Mutational analysis of a nanobody designed against a Fis family transcriptional regulator

The target is a Fis family transcriptional regulator from Caballeronia terrestris, possibly a single domain of it.

Target sequence: MKKVSHPLKVGMQGAAVVRLHDALQLCLDLGVLLAESPRGRAQFALALAHDRARALYGDATATLVDRFQGERRLLINGEVDAAVADALNELMRGWDSATLH

Starting nanobody, numbered sequentially along the chain: QVQLVESGGGLVQAGGSLRLSCAASGRTPFIYAMGWFRQAPGKEREFVAAIIISDGSTYYADSVKGRFTISRDNAKNTVYLQMNSLKPEDTAVYYCAALTYLTDEVYLERHYLYWGQGTQVTVSS

Predicted starting complex, target first:
Amino acid sequence: MKKVSHPLKVGMQGAAVVRLHDALQLCLDLGVLLAESPRGRAQFALALAHDRARALYGDATATLVDRFQGERRLLINGEVDAAVADALNELMRGWDSATLH
Amino acid sequence: QVQLVESGGGLVQAGGSLRLSCAASGRTPFIYAMGWFRQAPGKEREFVAAIIISDGSTYYADSVKGRFTISRDNAKNTVYLQMNSLKPEDTAVYYCAALTYLTDEVYLERHYLYWGQGTQVTVSS
């Protein structure tokens, strides 16, 4: 998977935002986000797909970034900074390594 | 992000009433439920009431059933807690909280990511 860049925030559009969408979808699929709520993961998979179809950092995307930040004890502001991007990229690197084995 | 602002706390005599308000702003379309929690000095924070924003379904702690009513005004993105027949044991800081995904466990505070600063309610005997 391609790396997540930063900074990213609500209202941005384009390929960099779609890379974020794919990273967040992987987190939902793996149960890294909303681990205790399969229904919540399903709800947000649909909402995230709507943002992705528009290549838009929309409210669903920002809400999932909030959740990622909260679960990792980062500042909760709905924006992708270096810390959020690095954490997402580290998770994707670990997943890519695991699937090659 | 979701911002929550509580108001309506204060000092009241036992048997009296207060109405708390919580206004939400920001990513409010993703709010599934809003809840009230309270924390008395030296005690753990406890669930008071919650409302499902989409259909108005309500949930109450046993200790407040029949005395407290949670309601919503979706046009203002605001929820209210009407507290009647107040008792000294209702004395606490009351926190508004918001939950942004589907769950059957709206009484569990670990699901709530967004919290207000709290408002003090003091019920004198």
């Amino acid at each position: 998977m391609k790396k997540v860049s930063h900074p990213l925030k609500v209202g941005m559009q384009g390929a960099a935002v779609v890379r974020l969408h794919d990273a967040l979808q992987l987190c939902l699929d793996l149960g890294v986000l909303l681990a205790e709520s399969p229904r919540g993961r399903a709800q947000f998979a649909l909402a995230l797909a709507h943002d992705r179809a528009r290549a838009l950092y929309g409210d669903a995307t920002a809400t999932l970034v909030d959740r990622f930040q909260g679960e990792r004890r980062l500042l909760i502001n709905g924006e992708v900074d270096a810390a959020v991007a690095d954490a997402l990229n580290e998770l994707m690197r670990g997943w890519d390594s695991a699937t090659l084995h | 992000q979701v911002q929550l602002v509580e108001s309506g706390g204060g000092l009241v005599q036992a048997g009296g009433s207060l109405r708390l308000s919580c206004a939400a702003s920001g990513r409010t379309p993703f709010i599934y439920a809003m809840g009230w929690f309270r924390q008395a000095p030296g005690k753990e924070r406890e669930f008071v009431a919650a409302i499902i924003i989409s259909d108005g379904s309500t949930y109450y702690a046993d200790s407040v059933k029949g005395r407290f009513t949670i309601s919503r005004d979706n046009a203002k993105n605001t929820v209210y807690l009407q507290m009647n027949s107040l008792k000294p044991e209702d004395t606490a800081v009351y926190y508004c909280a918001a939950l942004t995904y589907l769950t059957d466990e709206v009484y569990l505070e670990r699901h709530y990511l967004y919290w207000g600063q709290g408002t003090q309610v003091t019920v004198s005997s």

All structures and binding changes are computational predictions, not measurements.

1. Computationally, the candidate carrying Leu102→Phe/Asp104→His/Tyr114→Lys binds far less well than its parent, the starting design. In the parent's CDR3, Leu102 rests against the target's Arg39 and Gln43, Asp104 forms a salt bridge with Arg39, and Tyr114 hydrogen-bonds to the target's Asp66. The candidate has no reliably modelled binding mode, so the loss cannot be assigned to one mutation.

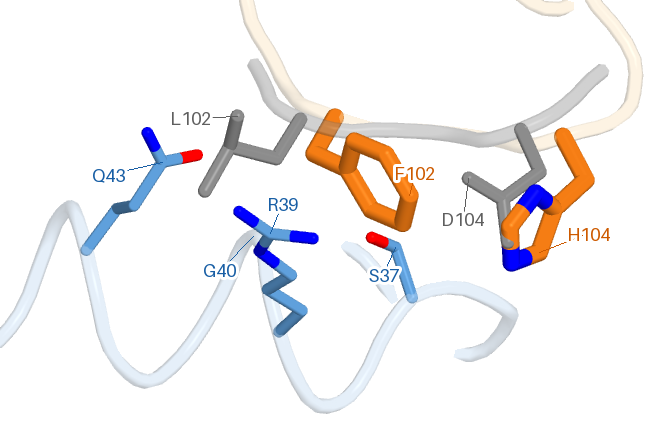
Leu102→Phe and Asp104→His near the target's Ser37, Arg39, Gly40 and Gln43, with old side chains gray, new ones orange and target residues blue. These views use one predicted model apiece and draw its polar contacts as dashes; the text follows the consensus of the predictions, so the two can differ.

2. Judged against the parent, Arg110→Tyr/His111→Thr/Leu113→Tyr confers greatly diminished predicted binding. These CDR3 mutations remove the salt bridge from Arg110 to the target's Glu36, replace the marginally engaged His111, and put a ring where Leu113 lies against the target's Asp66, Arg67 and Ile76. The new complex is too uncertain to interpret.

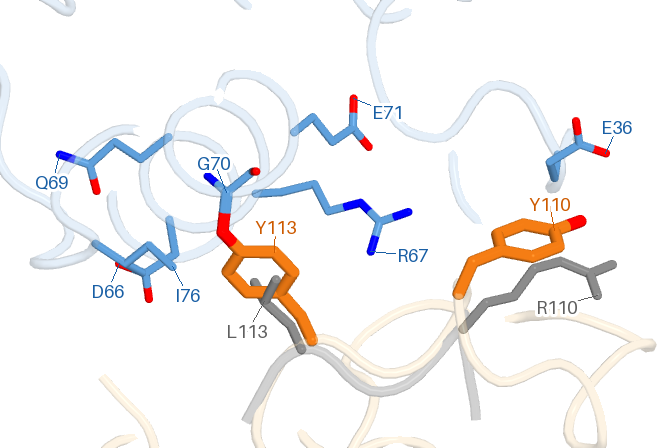
Leu113→Tyr and Arg110→Tyr with target residues including Glu36, Asp66, Arg67 and Ile76.

3. Leu102→Glu/Asp104→Asn ranks below the parent in predicted binding. Glu102 takes over the salt bridge to the target's Arg39, which Asn104 only grazes, but the backbone hydrogen bonds from position 102 to the target's Ser37 and Gln43 disappear. Moving the negative charge along the loop apparently does not replace the original arrangement.

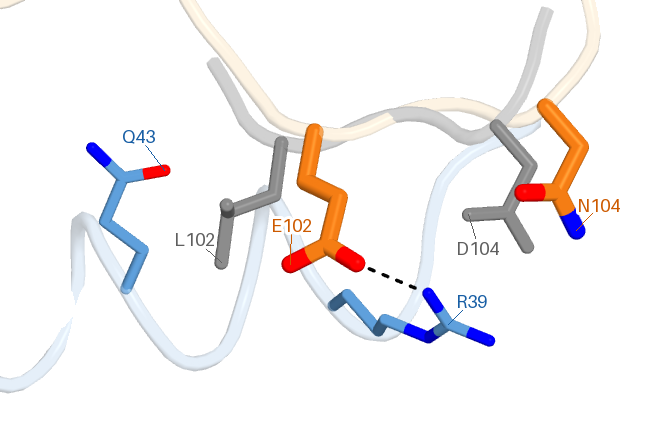
Leu102→Glu and Asp104→Asn beside the target's Arg39 and Gln43.

4. With Arg27→Asn/Asp104→Gln/Tyr114→Asn, predicted affinity falls steeply. In the parent, Arg27 of CDR1 lies along the target's Asp59, Ala62 and Thr63, hydrogen-bonding to Thr63 and pairing with Asp66. The mutations remove its charge, the charge of Asp104 and the ring of Tyr114 together, and no dependable complex emerges to separate their effects.

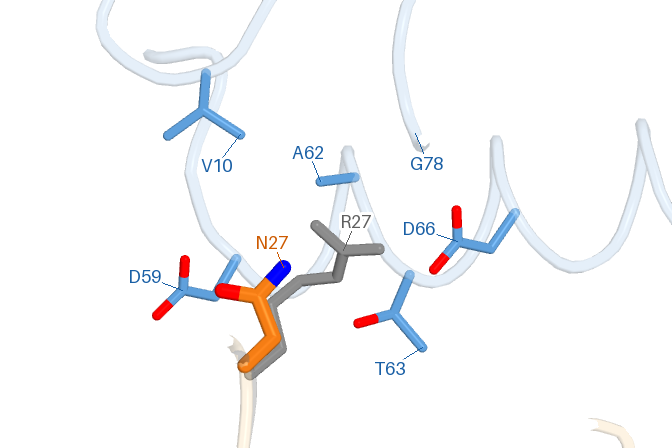
Arg27→Asn, laid onto the earlier design's pose, with target residues including Asp59, Ala62, Thr63 and Asp66.

5. For Asp104→Tyr, the prediction is much weaker binding than the parent's. The tyrosine still touches and hydrogen-bonds to the target's Arg39, but the salt bridge is gone. This lone mutation suggests that a neutral contact is a poor substitute for a carboxylate facing that arginine.

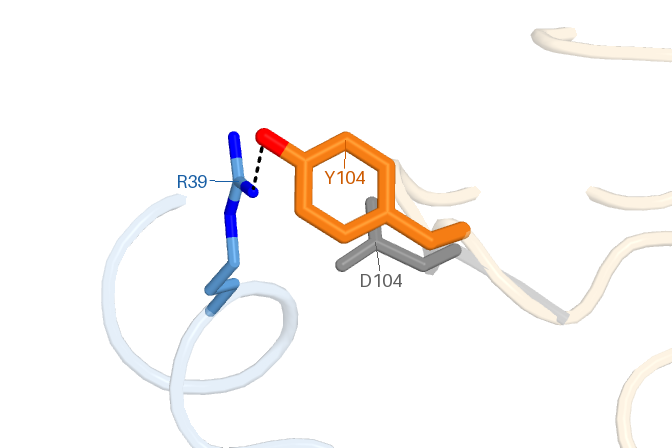
Asp104→Tyr beside the target's Arg39.

6. One would expect the Leu113→Arg candidate to bind far more weakly than the parent. Leucine offers a compact nonpolar surface to the target's Asp66, Arg67 and Ile76. A long, charged side chain may fit poorly there, particularly near Arg67, although the candidate cannot be docked with enough certainty to show this.

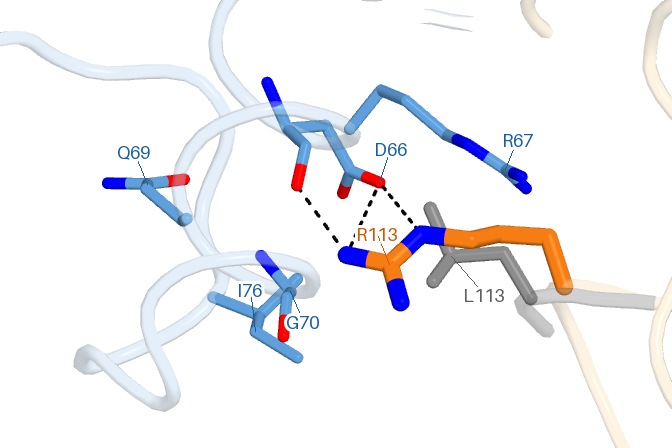
Leu113→Arg with the target's Asp66, Arg67, Gln69, Gly70 and Ile76.

7. Computationally, the candidate carrying Arg110→Asp binds comparably to the parent, which is retained. The salt bridge to the target's Glu36 is lost and Asp110 makes no lasting contact, but the binder's Tyr101 now touches and hydrogen-bonds to Glu36. The binder's Arg27 also switches its salt bridge from the target's Asp66 to Asp59. These rearrangements may offset the loss.

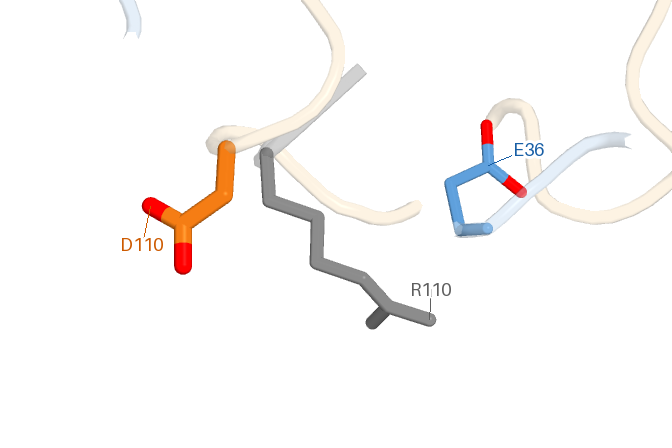
Arg110→Asp near the target's Glu36.

8. Judged against the parent, Leu102→Tyr/Leu113→Tyr sharply reduces predicted binding. Bulky rings with polar tips replace the leucines that meet the target's Arg39 and Gln43 on one side and its Asp66, Arg67 and Ile76 on the other. Without a trustworthy model of the complex, their contributions remain unresolved.

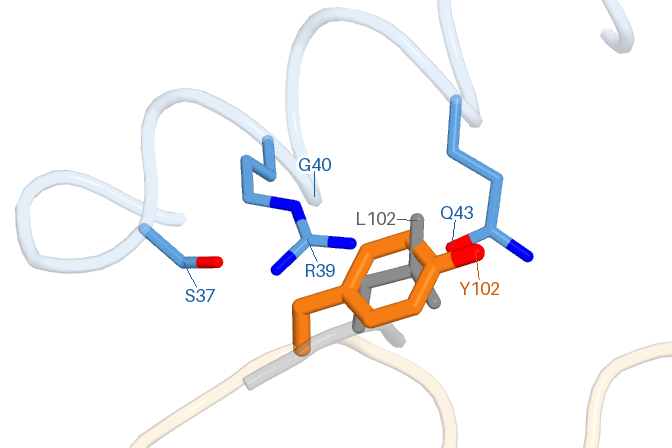
Leu102→Tyr with the target's Ser37, Arg39, Gly40 and Gln43.

9. Pro29→Ser/Leu102→Phe/His111→Asn ranks above the parent in predicted binding and becomes the new parent. Phe102 preserves leucine's backbone hydrogen bonds to the target's Ser37 and Gln43 and its contact with Arg39 and Gln43. Asn111 gains a backbone hydrogen bond to the target's Arg67, which histidine only brushed. In CDR1, Ser29 comes just within reach of the target's Asp59, and Phe30 adds contact with Ala47. No mutation can be credited alone, but Phe102, also present in candidate 1, is evidently tolerated here.

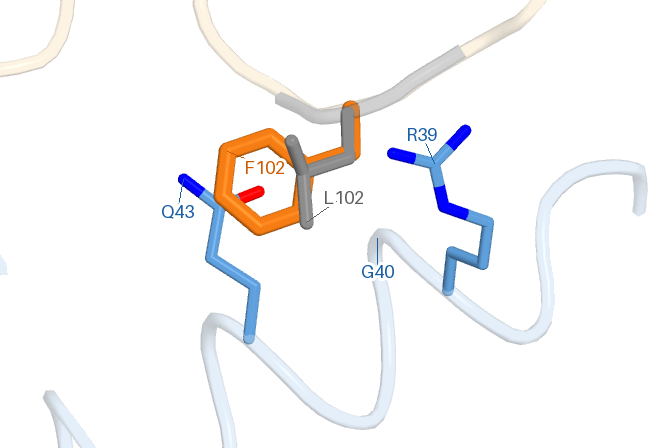
Leu102→Phe beside the target's Arg39, Gly40 and Gln43.

10. With Arg110→Glu, predicted affinity drops below that of the new parent. The salt bridge to the target's Glu36 is lost, and Glu110 finds no stable partner. Aspartate was tolerated in the earlier parent, so charge reversal alone is an incomplete explanation. The difference may be that no compensating contacts appear this time.

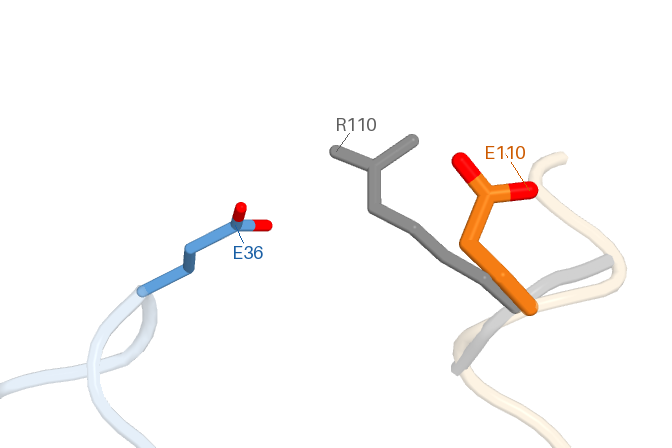
Arg110→Glu near the target's Glu36.

11. For Tyr101→Gln, the prediction is essentially unchanged binding, and the parent is kept. The CDR3 tyrosine spans the target's Leu34, Ser37, Gly40, Phe44 and Arg67, whereas glutamine retains only Leu34, and the binder's Asn111 loses its bond to Arg67. The neighboring binder residue Thr100 gains a backbone hydrogen bond to the target's Gln43 and contact with Thr63, which may compensate.

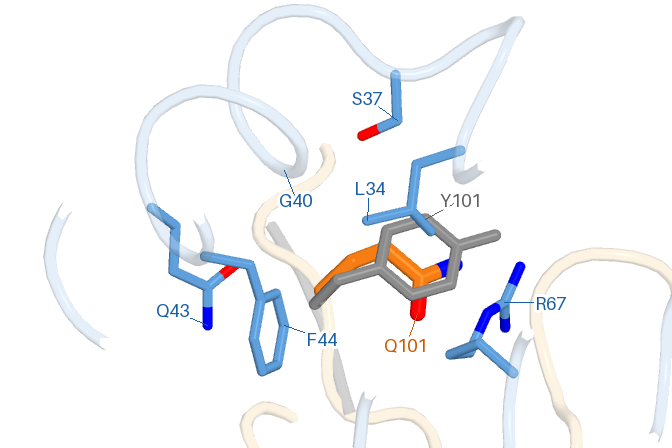
Tyr101→Gln with the target's Leu34, Ser37, Gly40, Gln43, Phe44 and Arg67.

12. One would expect the Phe30→Leu candidate to bind much more weakly than the parent. The CDR1 ring covers a largely nonpolar helical patch formed by the target's Phe44, Ala47, Asp59 and Ala60, while leucine reaches only Asp59. The binder's Arg110 also loses its salt bridge, although Tyr101 gains a hydrogen bond to the target's Arg67. Hydrophobicity alone seems insufficient, and the patch probably needs the ring's size and shape.

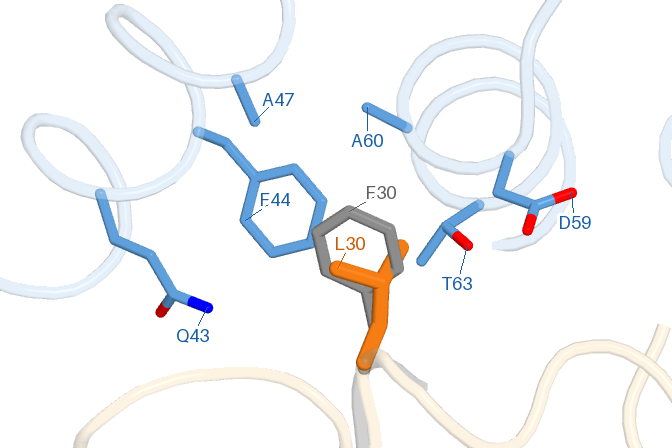
Phe30→Leu with target residues including Phe44, Ala47, Asp59 and Ala60.

13. Computationally, the candidate carrying Phe102→Tyr binds less well than the parent. The backbone hydrogen bonds persist, but the ring no longer rests on the target's Gln43. The binder's Tyr101 also loses contact with the target's Gly40, and Asn111 its bond to Arg67. The added hydroxyl gains no hydrogen bond to the target and may shift the loop.

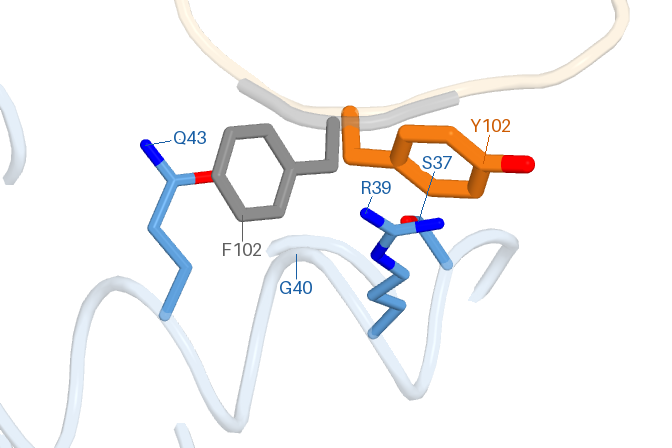
Phe102→Tyr with the target's Ser37, Arg39, Gly40 and Gln43.

14. Judged against the parent, Glu105→Asp/Arg110→Lys confers improved predicted binding, and both CDR3 mutations are carried forward. Asp105, like the glutamate before it, sits near the similarly charged Glu36 of the target. Lys110 gives up the salt bridge and only skims the target's Glu36 and Arg67. These contacts do not explain the gain, but they indicate that this salt bridge is dispensable.

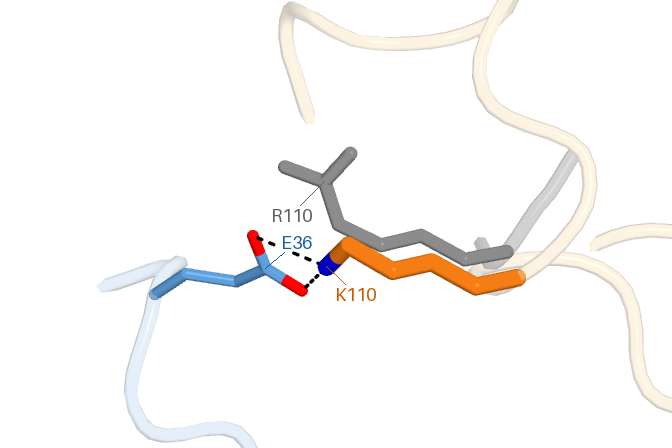
Arg110→Lys near the target's Glu36.

15. Phe102→Tyr/Leu113→Gln/Tyr114→Arg ranks far below the updated parent in predicted binding. Alongside the tyrosine that was unfavorable alone, it replaces the leucine lying against the target's Asp66 and Arg67 and the tyrosine that hydrogen-bonds to Asp66. Arg114 could in principle pair with that aspartate, but no credible binding mode is found.

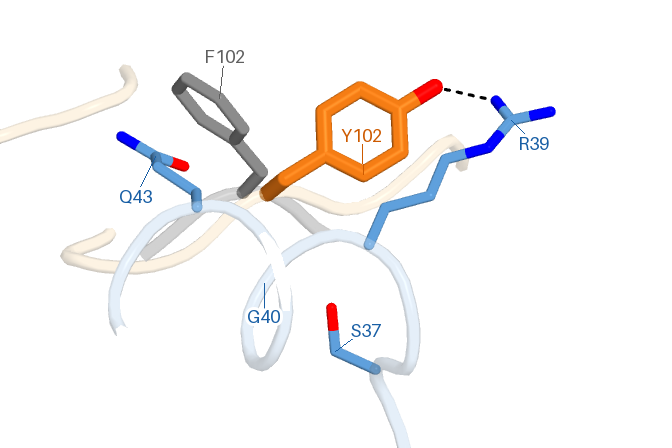
Phe102→Tyr as part of the triple mutation, with the target's Ser37, Arg39, Gly40 and Gln43.

16. With Tyr101→Leu/Phe102→Tyr/Tyr114→Asn, predicted affinity is lower than the parent's. Leu101 keeps most of tyrosine's contacts but misses the target's Phe44. Tyr102 lacks the parent's backbone-to-backbone hydrogen bond with the target's Gly40, and Asn114 disengages from the target's Asp66. New contacts from the binder's Phe30 and Thr100 to the target's Thr63 apparently do not make up for these losses.

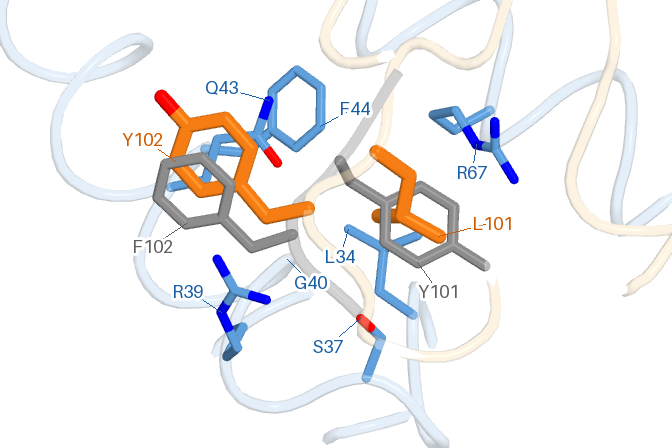
Tyr101→Leu and Phe102→Tyr with target residues including Leu34, Ser37, Arg39, Gly40, Gln43 and Phe44.

17. For Ile31→Thr, the prediction is stronger binding than the parent's, and the mutation is retained. Neither side chain at this CDR1 position makes sustained contact with the target, so the effect is probably indirect. The binder's Ser29 now hydrogen-bonds to the target's Asp59 and Leu113 regains contact with Ile76, while Tyr101 leaves Arg67. A subtle change in how the loops sit could account for the gain.

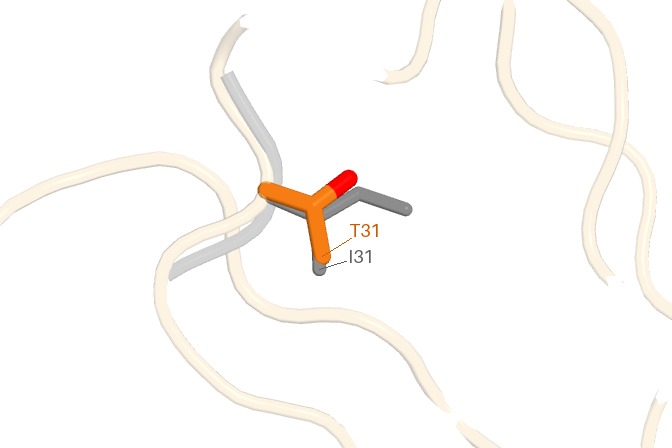
Ile31→Thr, with no target residue close enough to be drawn.

Candidate 17 is the best design overall. It carries Pro29→Ser/Ile31→Thr/Leu102→Phe/Glu105→Asp/Arg110→Lys/His111→Asn, has a confidently modelled interface, and is predicted to bind far better than the starting nanobody.

Final sequence: QVQLVESGGGLVQAGGSLRLSCAASGRTSFTYAMGWFRQAPGKEREFVAAIIISDGSTYYADSVKGRFTISRDNAKNTVYLQMNSLKPEDTAVYYCAALTYFTDDVYLEKNYLYWGQGTQVTVSS

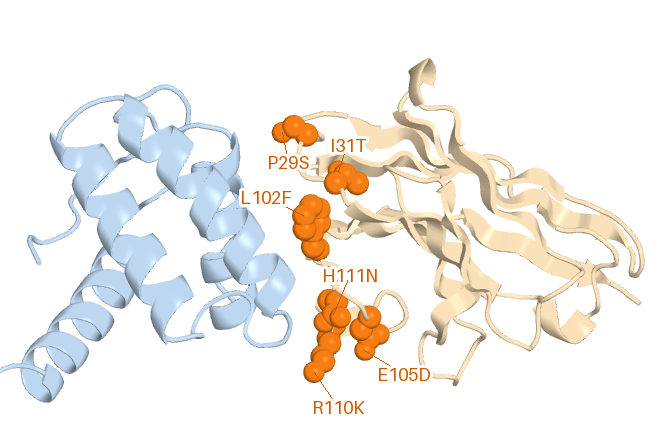
The whole final complex, with the target pale blue, the binder pale orange and side chains that differ from the start as orange spheres.

The predictions most clearly favor three binder side chains: an aromatic Phe30 over the target's Phe44, Ala47 and Ala60, an acidic Asp104 opposite Arg39, and a compact, nonpolar Leu113 against Asp66, Arg67 and Ile76. At binder position 102 they favor phenylalanine over tyrosine, with the backbone bonded to the target's Ser37, Gly40 and Gln43. The binder's Tyr114 is worth keeping against the target's Asp66, as is Arg27 against Asp59, although neither is mutated alone.

Around these residues, the favored design uses neutral polar groups to meet the target's acids: Ser29 hydrogen-bonds to Asp59, and Tyr101, Thr103 and Asn111 to Glu36. It also benefits from threonine at binder position 31, outside the contact surface. Binder position 101 tolerates glutamine, and position 110 needs no salt bridge. The predictions argue against shrinking Phe30 to leucine, giving up the charge of Asp104, or introducing tyrosine at 102, glutamate at 110 or arginine at 113.